Client: How does a small helical binder grip a surface that mixes acidic loops and tyrosines with a helix bearing both charged and nonpolar side chains? My target is a GIY-YIG nuclease family protein from Agathobaculum, possibly a single domain of it.

Target: PQKASGSLTQLPRWAFVGFENLILSFDELKEVVENDTDYELWQAAMAAVNAVYLIVDTKTGNRYVGSTYGYDGLLGRWSVYVATGGHGNNKGMISHLKSANHSCHDLQFTVLQVLSKALPDNQIIDAETLWKKKLLTYEPFGMNQN

Starting minibinder: MKSKKERRREFKQLIRVLLELYADGKRDGNPLTEDELVKFLFENFPDQADFLKSLLKFKDLDEFLAKYRDKMKIADELFDEAEEEEEEQ

Predicted structure:
Amino acid sequence: PQKASGSLTQLPRWAFVGFENLILSFDELKEVVENDTDYELWQAAMAAVNAVYLIVDTKTGNRYVGSTYGYDGLLGRWSVYVATGGHGNNKGMISHLKSANHSCHDLQFTVLQVLSKALPDNQIIDAETLWKKKLLTYEPFGMNQN
Amino acid sequence: MKSKKERRREFKQLIRVLLELYADGKRDGNPLTEDELVKFLFENFPDQADFLKSLLKFKDLDEFLAKYRDKMKIADELFDEAEEEEEEQ
Repeated sequence: PQKASGSLTQLPRWAFVGFENLILSFDELKEVVENDTDYELWQAAMAAVNAVYLIVDTKTGNRYVGSTYGYDGLLGRWSVYVATGGHGNNKGMISHLKSANHSCHDLQFTVLQVLSKALPDNQIIDAETLWKKKLLTYEPFGMNQN
Repeated sequence: MKSKKERRREFKQLIRVLLELYADGKRDGNPLTEDELVKFLFENFPDQADFLKSLLKFKDLDEFLAKYRDKMKIADELFDEAEEEEEEQ
């Protein structure tokens, strides 16, 4: 299965084999997002879906659940995490990363559920809400503020 | 110094990020204010923020994003126009 751990191991550039076993560190995600010619198949696949995703701080076990619904699906949403240095403009994640003890390099990105881009936004939000409940990611147990 | 290729990549990422932030705000019922957008741009894209703001003339974020929502492929054209204007100044 395709697996990218939190290591600096080089990702397969010319093959993307699915989301089911995908685990990316922040640094690996940054590599995928910023090297469009090297990771064309990755970017195409990520842009073709929406998703409910899970971010874990691997040093603490703290968790954040989010979903995608924007212009470029999963690729678009995860590009914001790369551009912001980890926090994705989420208040809970911003607060988490302000601590000197926390680093974006400890963040792990995974997909909980692949969703059709044809799915209406309210149904994506319902799916996200269900995952937040299943994984108990609302504060104080995780990083989700709502 | 950053190459033209690197600056183009960063510009495309900026446009993608702006589209996603706009979509987040609309879905959550908390649209970005102009001040919040400017602050975000300076914090995350210091090389691009003044240029993008000047080029795009953000009078109406909804209109801007509607124009570019389906047109990420024209980001190269937007970058070229922005570079030409910067060089003229």

Consultant: It has to cover the nonpolar patches while giving buried polar groups partners to replace the water they lose. Every structure and outcome here is a computed view of the interface, with no laboratory measurement behind it. The starting binder has no reliable docked position, and each design is compared with the parent sequence, the best one so far.

Client: What does the binder substitution D70M do?

Consultant: Predicted affinity is essentially unchanged. This loop position trades a negative charge for a flexible nonpolar chain, but the binder stays without a convincing placement. The parent sequence stands.

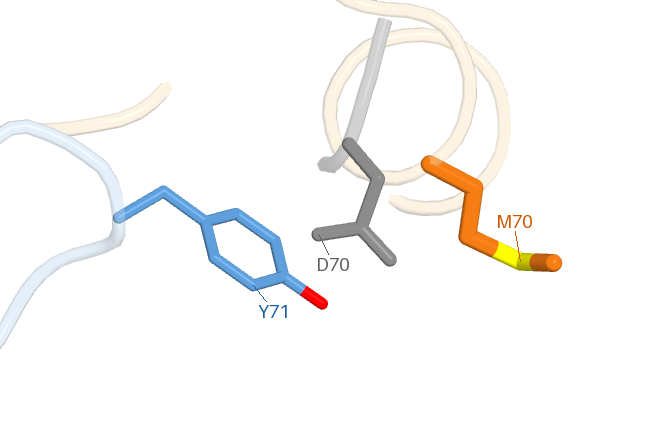
D70M near target Y71, with the old side chain gray, the new one orange and target residues blue. These views use one predicted model apiece and draw its polar contacts as dashes; the text follows the consensus of the predictions, so the two can differ.

Client: And L19F with D70S?

Consultant: The pair is predicted to be tolerated, with no gain. In the binder's first helix, F19 now lies against target Y71, a reasonable partner for an aromatic ring, while S70 in the loop finds nothing lasting. Neither is kept.

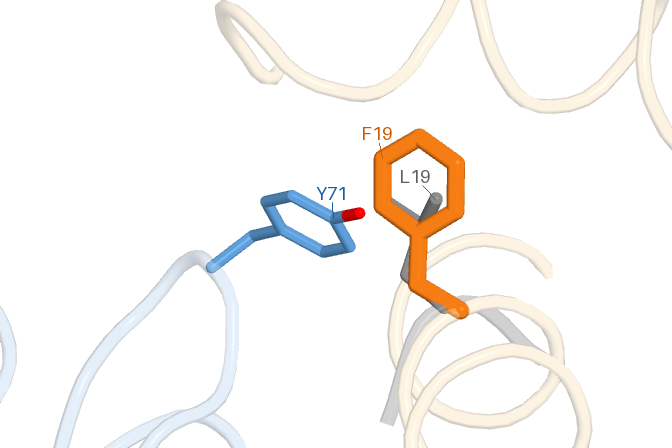
L19F beside target Y71.

Client: What about R9Q with R69K?

Consultant: The modelled interaction gets stronger, and both enter the parent sequence. The binder now takes a defined position, with Q9 in the first helix against target D36 and K69 in a loop grazing target Y71. These light contacts don't explain the gain, and the substitutions cannot be credited separately.

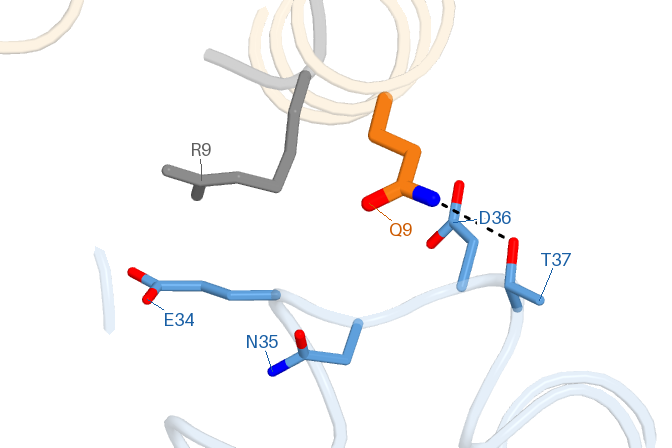
R9Q with target E34, N35, D36 and T37.

Client: How does R16L fare?

Consultant: Predicted affinity falls sharply, so it is dropped. From the first helix, R16 lies along target D72, L75, G76 and S79 and forms a salt bridge with D72. With leucine, the binder loses its reliable placement. The site probably needs arginine's combination of a long packing surface and a positive tip.

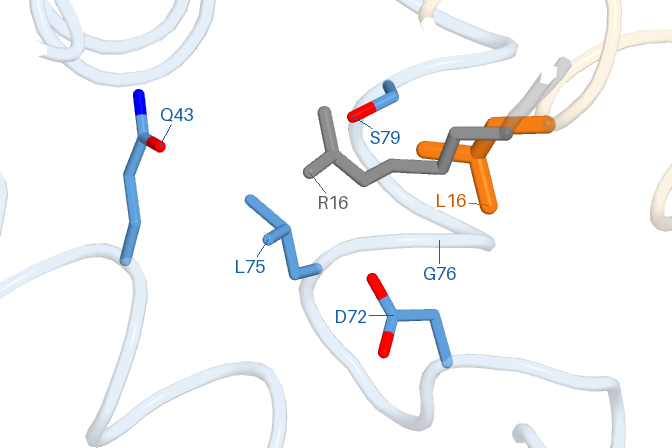
R16L with target Q43, D72, L75, G76 and S79.

Client: And R27W, farther along that helix?

Consultant: It is predicted to be severely damaging, and arginine stays. R27 rests against target Y69, whereas the tryptophan design has no trustworthy docking. A rigid double ring may fit poorly where a flexible, charged chain can adapt.

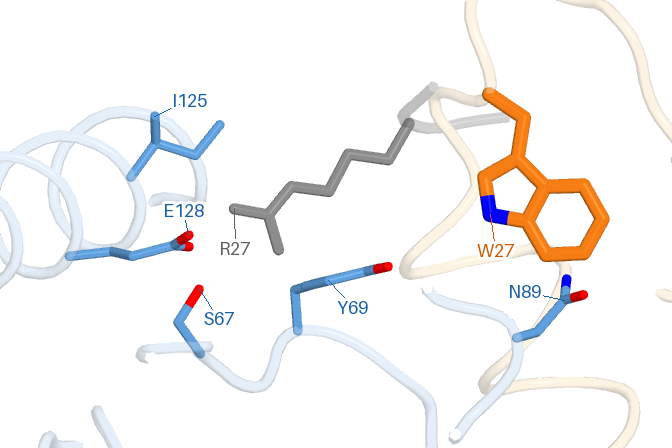
R27W laid onto the earlier design's pose, with target S67, Y69, N89, I125 and E128.

Client: What happens with L19M?

Consultant: The modelled interaction holds steady. Methionine leans on target Y71 just as leucine does, suggesting that the ring accepts more than one nonpolar shape. The parent sequence keeps leucine.

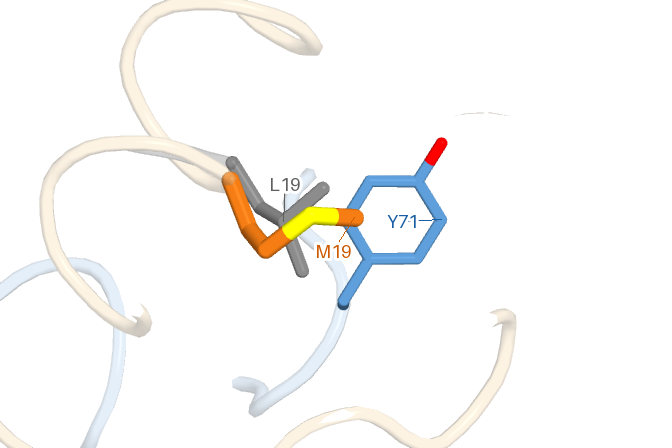
L19M beside target Y71.

Client: What of E20Q with F40L?

Consultant: Together they are expected to enhance affinity, and both are carried forward. In the first helix, Q20 keeps the glutamate's packing on target G76, R77 and V80 and adds a hydrogen bond to the backbone of target Y69. An amide can donate a hydrogen bond where a carboxylate cannot, which may help. In the second helix, L40 meets target T84 as phenylalanine did. Binder Q13 and N44 also gain hydrogen bonds to the target backbone at E34 and A83, respectively, so the benefit may be spread out.

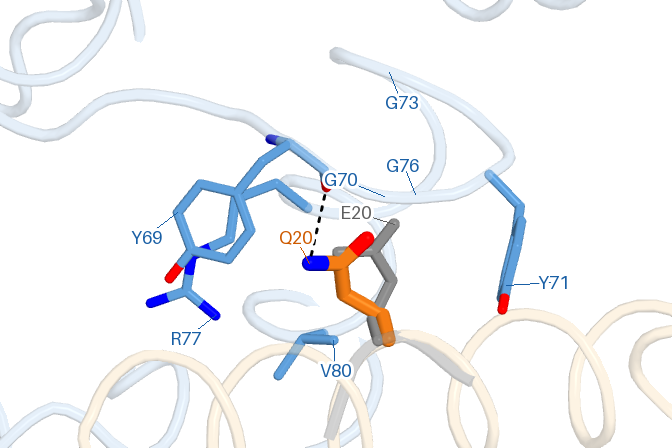
E20Q with target Y69, Y71, G76, R77 and V80.

Client: How about N44D with K69P?

Consultant: This design is expected to reduce affinity and is set aside. N44 in the second helix packs against target A83 and hydrogen bonds to its backbone, but aspartate does neither. Proline in the loop gives up the faint touch on target Y71, and binder L40 leaves target T84. The new charge or the stiffer loop could be responsible.

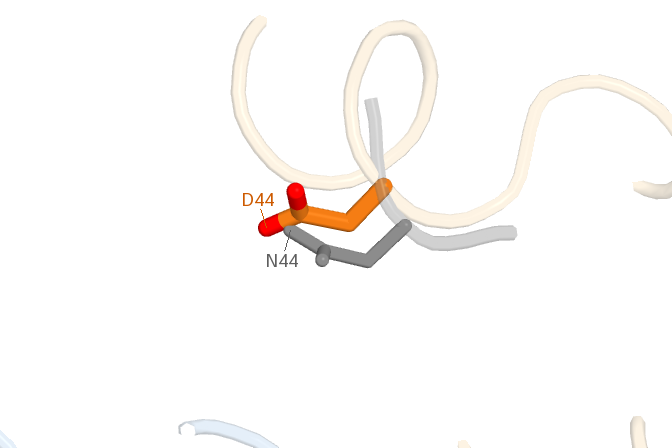
N44D, with the old binder laid onto the new pose and no target residue close enough to draw.

Client: And N44G on its own?

Consultant: Predicted affinity rises, so G44 joins the parent sequence. Glycine only brushes target A83, the hydrogen bond is gone, and L40 again leaves target T84. Those losses are therefore unlikely to explain the previous design's decline alone. Nor do the contacts explain this gain, though glycine may ease the backbone turn where the second helix ends.

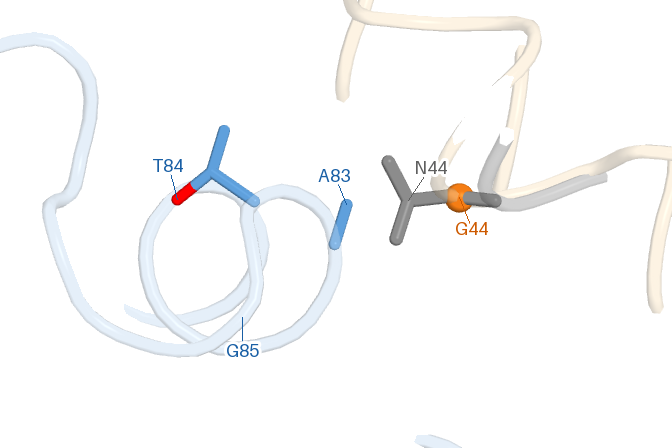
N44G with target A83, T84 and G85.

Client: What do Q20Y and R27Y do together?

Consultant: The modelled interaction gets weaker, and neither is retained. Y20 spreads onto target G70 and Y71 but lacks glutamine's hydrogen bonds to the target backbone at Y69 and R77. In the parent sequence, R27 hydrogen bonds to target S67 and Y69, packs on I125 and forms a salt bridge with E128. Y27 instead hydrogen bonds to target N89 and, through its backbone, to Y69. Binder K12 gains a salt bridge with target D36, but the new contacts apparently fail to repay the lost polar network.

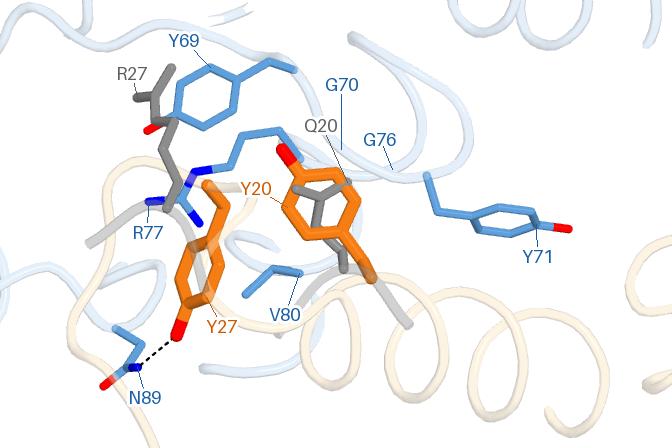
Q20Y and R27Y with target Y69, G70, Y71, R77, V80 and N89.

Client: What about R16T with D24E?

Consultant: Predicted affinity falls steeply, and the parent sequence stays. Threonine scarcely reaches target D72, G76 and S79 and cannot form the salt bridge. E24, also in the first helix, preserves aspartate's salt bridge with target R77 and adds packing on Y69, while binder R27 loses its links to target S67 and E128. Given R16L, losing arginine is the likelier cause, although the longer acid may disturb its neighbor.

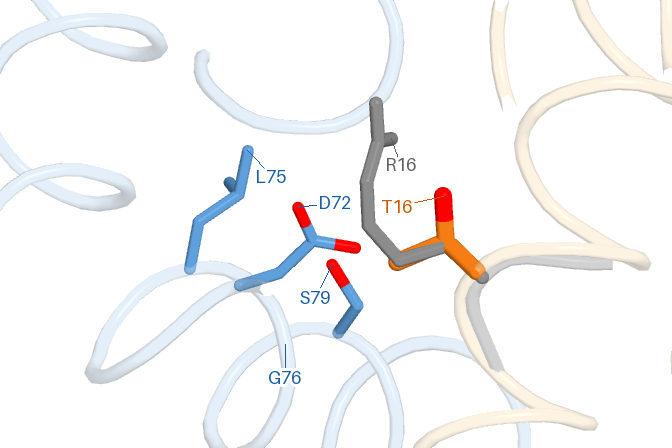
R16T with target D72, L75, G76 and S79.

Client: And K12R with M72R?

Consultant: The pair is predicted to be advantageous and becomes part of the parent sequence. R12 in the first helix just reaches target D36, where lysine had no stable contact, and binder Q13 gains a hydrogen bond to D36. Position 72, in the fifth helix, makes no lasting contact before or after. Extra positive charge may suit the target's acidic loops, but neither substitution is isolated.

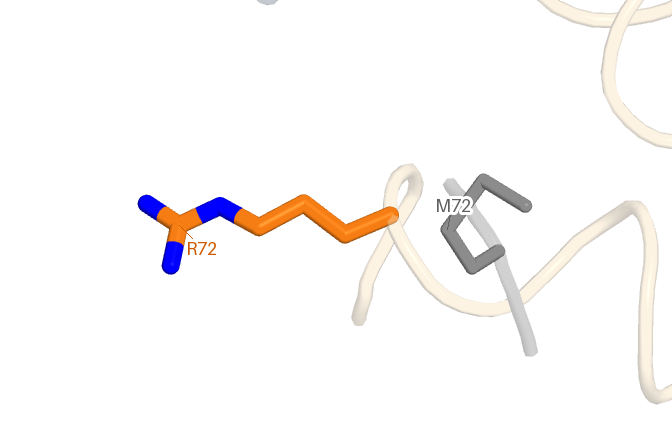
M72R, with no target residue close enough to draw.

Client: What does L19A do?

Consultant: It is expected to reduce affinity, so leucine remains. Alanine loses the contact with target Y71, and binder V17 comes away from target V80, although R16 gains a hydrogen bond to target S79. Since methionine and phenylalanine both reach the ring, position 19 seems to need nonpolar bulk.

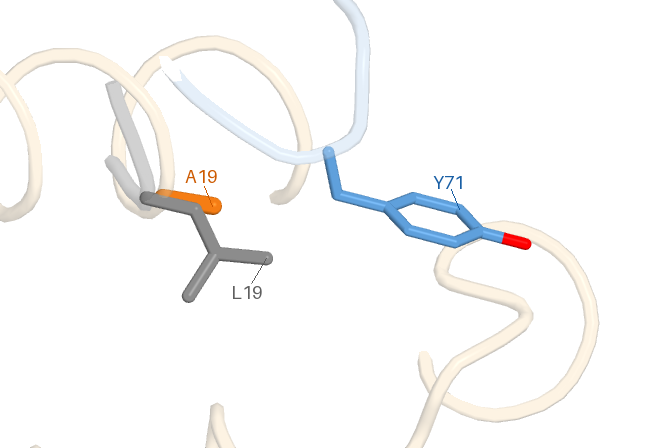
L19A beside target Y71.

Client: How do Q20N and K71S fare?

Consultant: Predicted affinity stays about level, and they are not adopted. The shorter N20 moves its hydrogen bond from the target backbone at Y69 to that at Y71, and gives up packing on R77 and V80. In the fifth helix, S71 keeps lysine's contact with target Y71 and adds hydrogen bonds to D72. Elsewhere, binder R16 gains hydrogen bonds while D24 loses its bond to target Y69, so gains and losses may cancel.

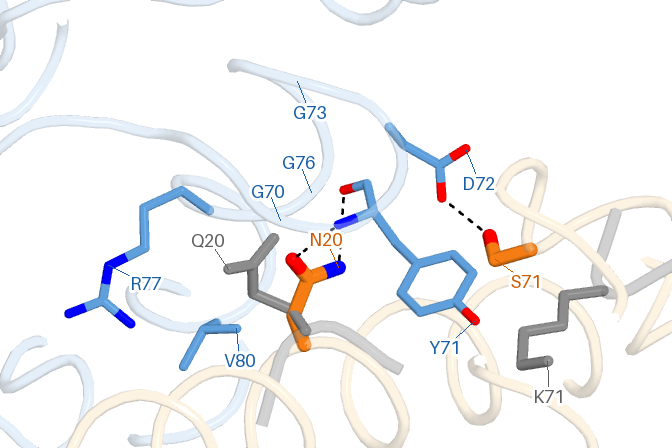
Q20N and K71S with target Y71, D72, G76, R77 and V80.

Client: What about Y68H with D70A?

Consultant: The modelled interaction gets weaker, and both are discarded. Neither of these binder loop positions holds the target in the parent sequence, and afterward only A70 skims target Y71. Binder D24 loses its hydrogen bond to target Y69, and R16 trades packing on target S79 for a hydrogen bond. The cause is unclear, though the loop may help position the first helix.

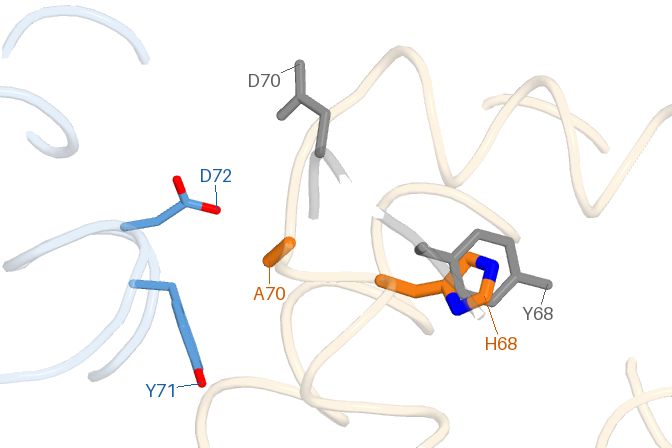
Y68H and D70A with target Y71 and D72, the old binder laid onto the new pose.

Client: And Q20M with D24Q?

Consultant: This design is predicted to be highly damaging and goes no further. M20 still packs on target G76, R77 and V80 and adds Y71, but loses the hydrogen bond to the Y69 backbone. Neutral Q24 forfeits both the salt bridge with target R77 and the hydrogen bond to Y69. Binder R16 also loses packing on target D72 and S79. Packing alone seems a poor replacement for these polar pairings, though the blame cannot be divided.

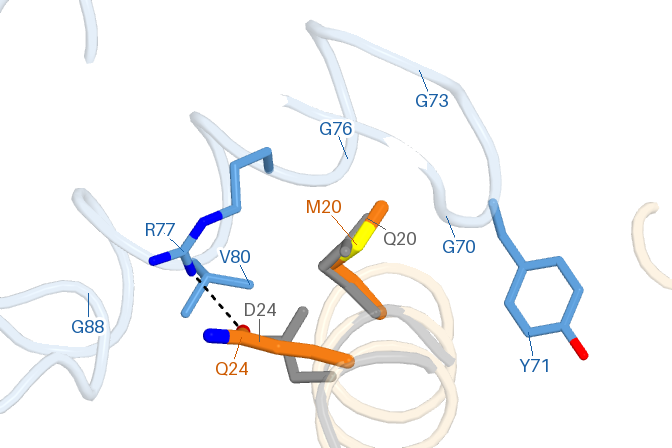
Q20M and D24Q with target Y71, G76, R77, V80 and G88.

Client: What happens with Q13L and K39Q?

Consultant: They are predicted to be tolerated without benefit, so the parent sequence stands. L13 in the first helix replaces hydrogen bonds to target D36 and the E34 backbone with packing on V33 and E34. Binder R12 forms a salt bridge with D36, and R16 adds hydrogen bonds to target Q43 and S79, perhaps compensating. Position 39 in the second helix has no steady partner either way.

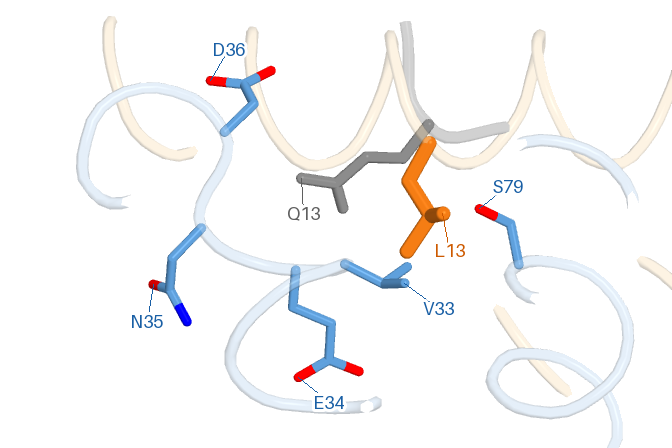
Q13L with target V33, E34, N35, D36 and S79.

Client: What about E34P in the binder?

Consultant: Predicted affinity hardly moves, and glutamate is kept. Neither residue has a stable contact with the target. The position lies at the start of the second helix, where proline is often accommodated.

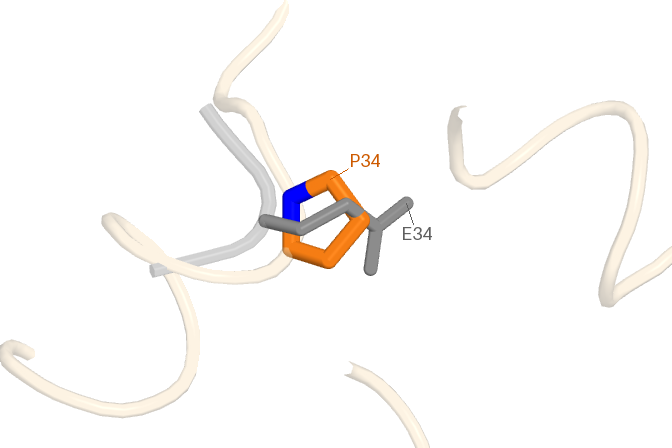
Binder E34P, with no target residue close enough to draw.

Client: And R16S with D24E?

Consultant: The modelled interaction gets much weaker, and the design is dropped. Serine barely reaches target D72, losing the salt bridge and the packing along L75, G76 and S79. E24 still pairs with target R77 but packs on Y69 in place of a hydrogen bond, and binder Q13 loses its hydrogen bonds to target E34 and D36. Arginine's loss again looks the main suspect, though D24E never appears alone.

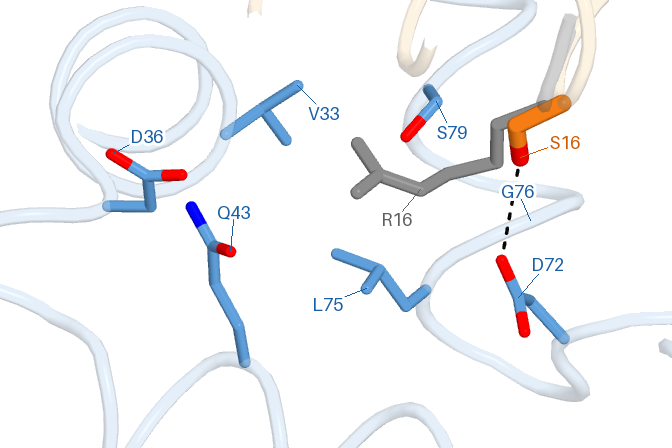
R16S with target D36, Q43, D72, L75, G76 and S79.

Client: Which design comes out best overall?

Consultant: The one completed by K12R and M72R, which also carries R9Q, R69K, E20Q, F40L and N44G. Its predicted affinity is far above that of the starting binder, and its interface is modelled with confidence.

Final sequence: MKSKKERRQEFRQLIRVLLQLYADGKRDGNPLTEDELVKLLFEGFPDQADFLKSLLKFKDLDEFLAKYKDKRKIADELFDEAEEEEEEQ

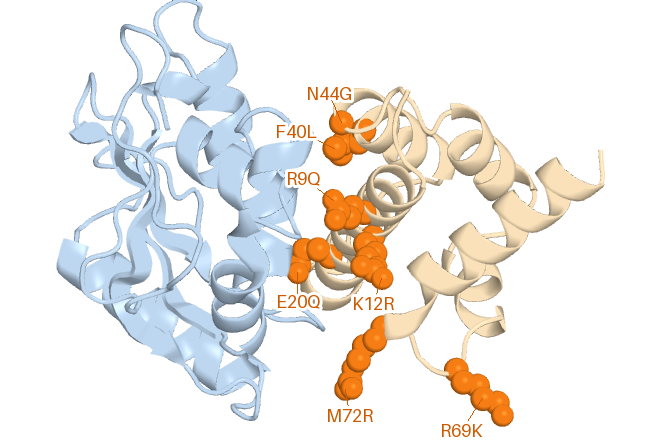
The final complex, with the target pale blue, the binder pale orange and side chains that differ from the start as orange spheres.

Client: So what does this target want from a binder?

Consultant: The predictions favor one helix carrying most of the interface, with charges matched to the target's. Binder R16 has the clearest support, lying along target L75, G76 and S79 and pairing with D72. D24 pairs with target R77, and R27 lies across target Y69 and I125 and pairs with E128. Between them, position 20 appears to suit an amide that can hydrogen bond to the target backbone.

Nonpolar packing completes the site. Position 19 needs enough bulk to reach target Y71, while binder V17 and L21 cover target V80, and L40 and F45 meet target T84 and A83, respectively. The edges seem more permissive: position 13 can be glutamine or leucine in the designs seen, and glycine is favored over asparagine at 44.

The predictions argue against short or uncharged replacements at 16, aromatic rings at 27 and alanine at 19. They also disfavor trading the polar groups at 20 and 24 for packing alone, although that evidence comes from paired substitutions.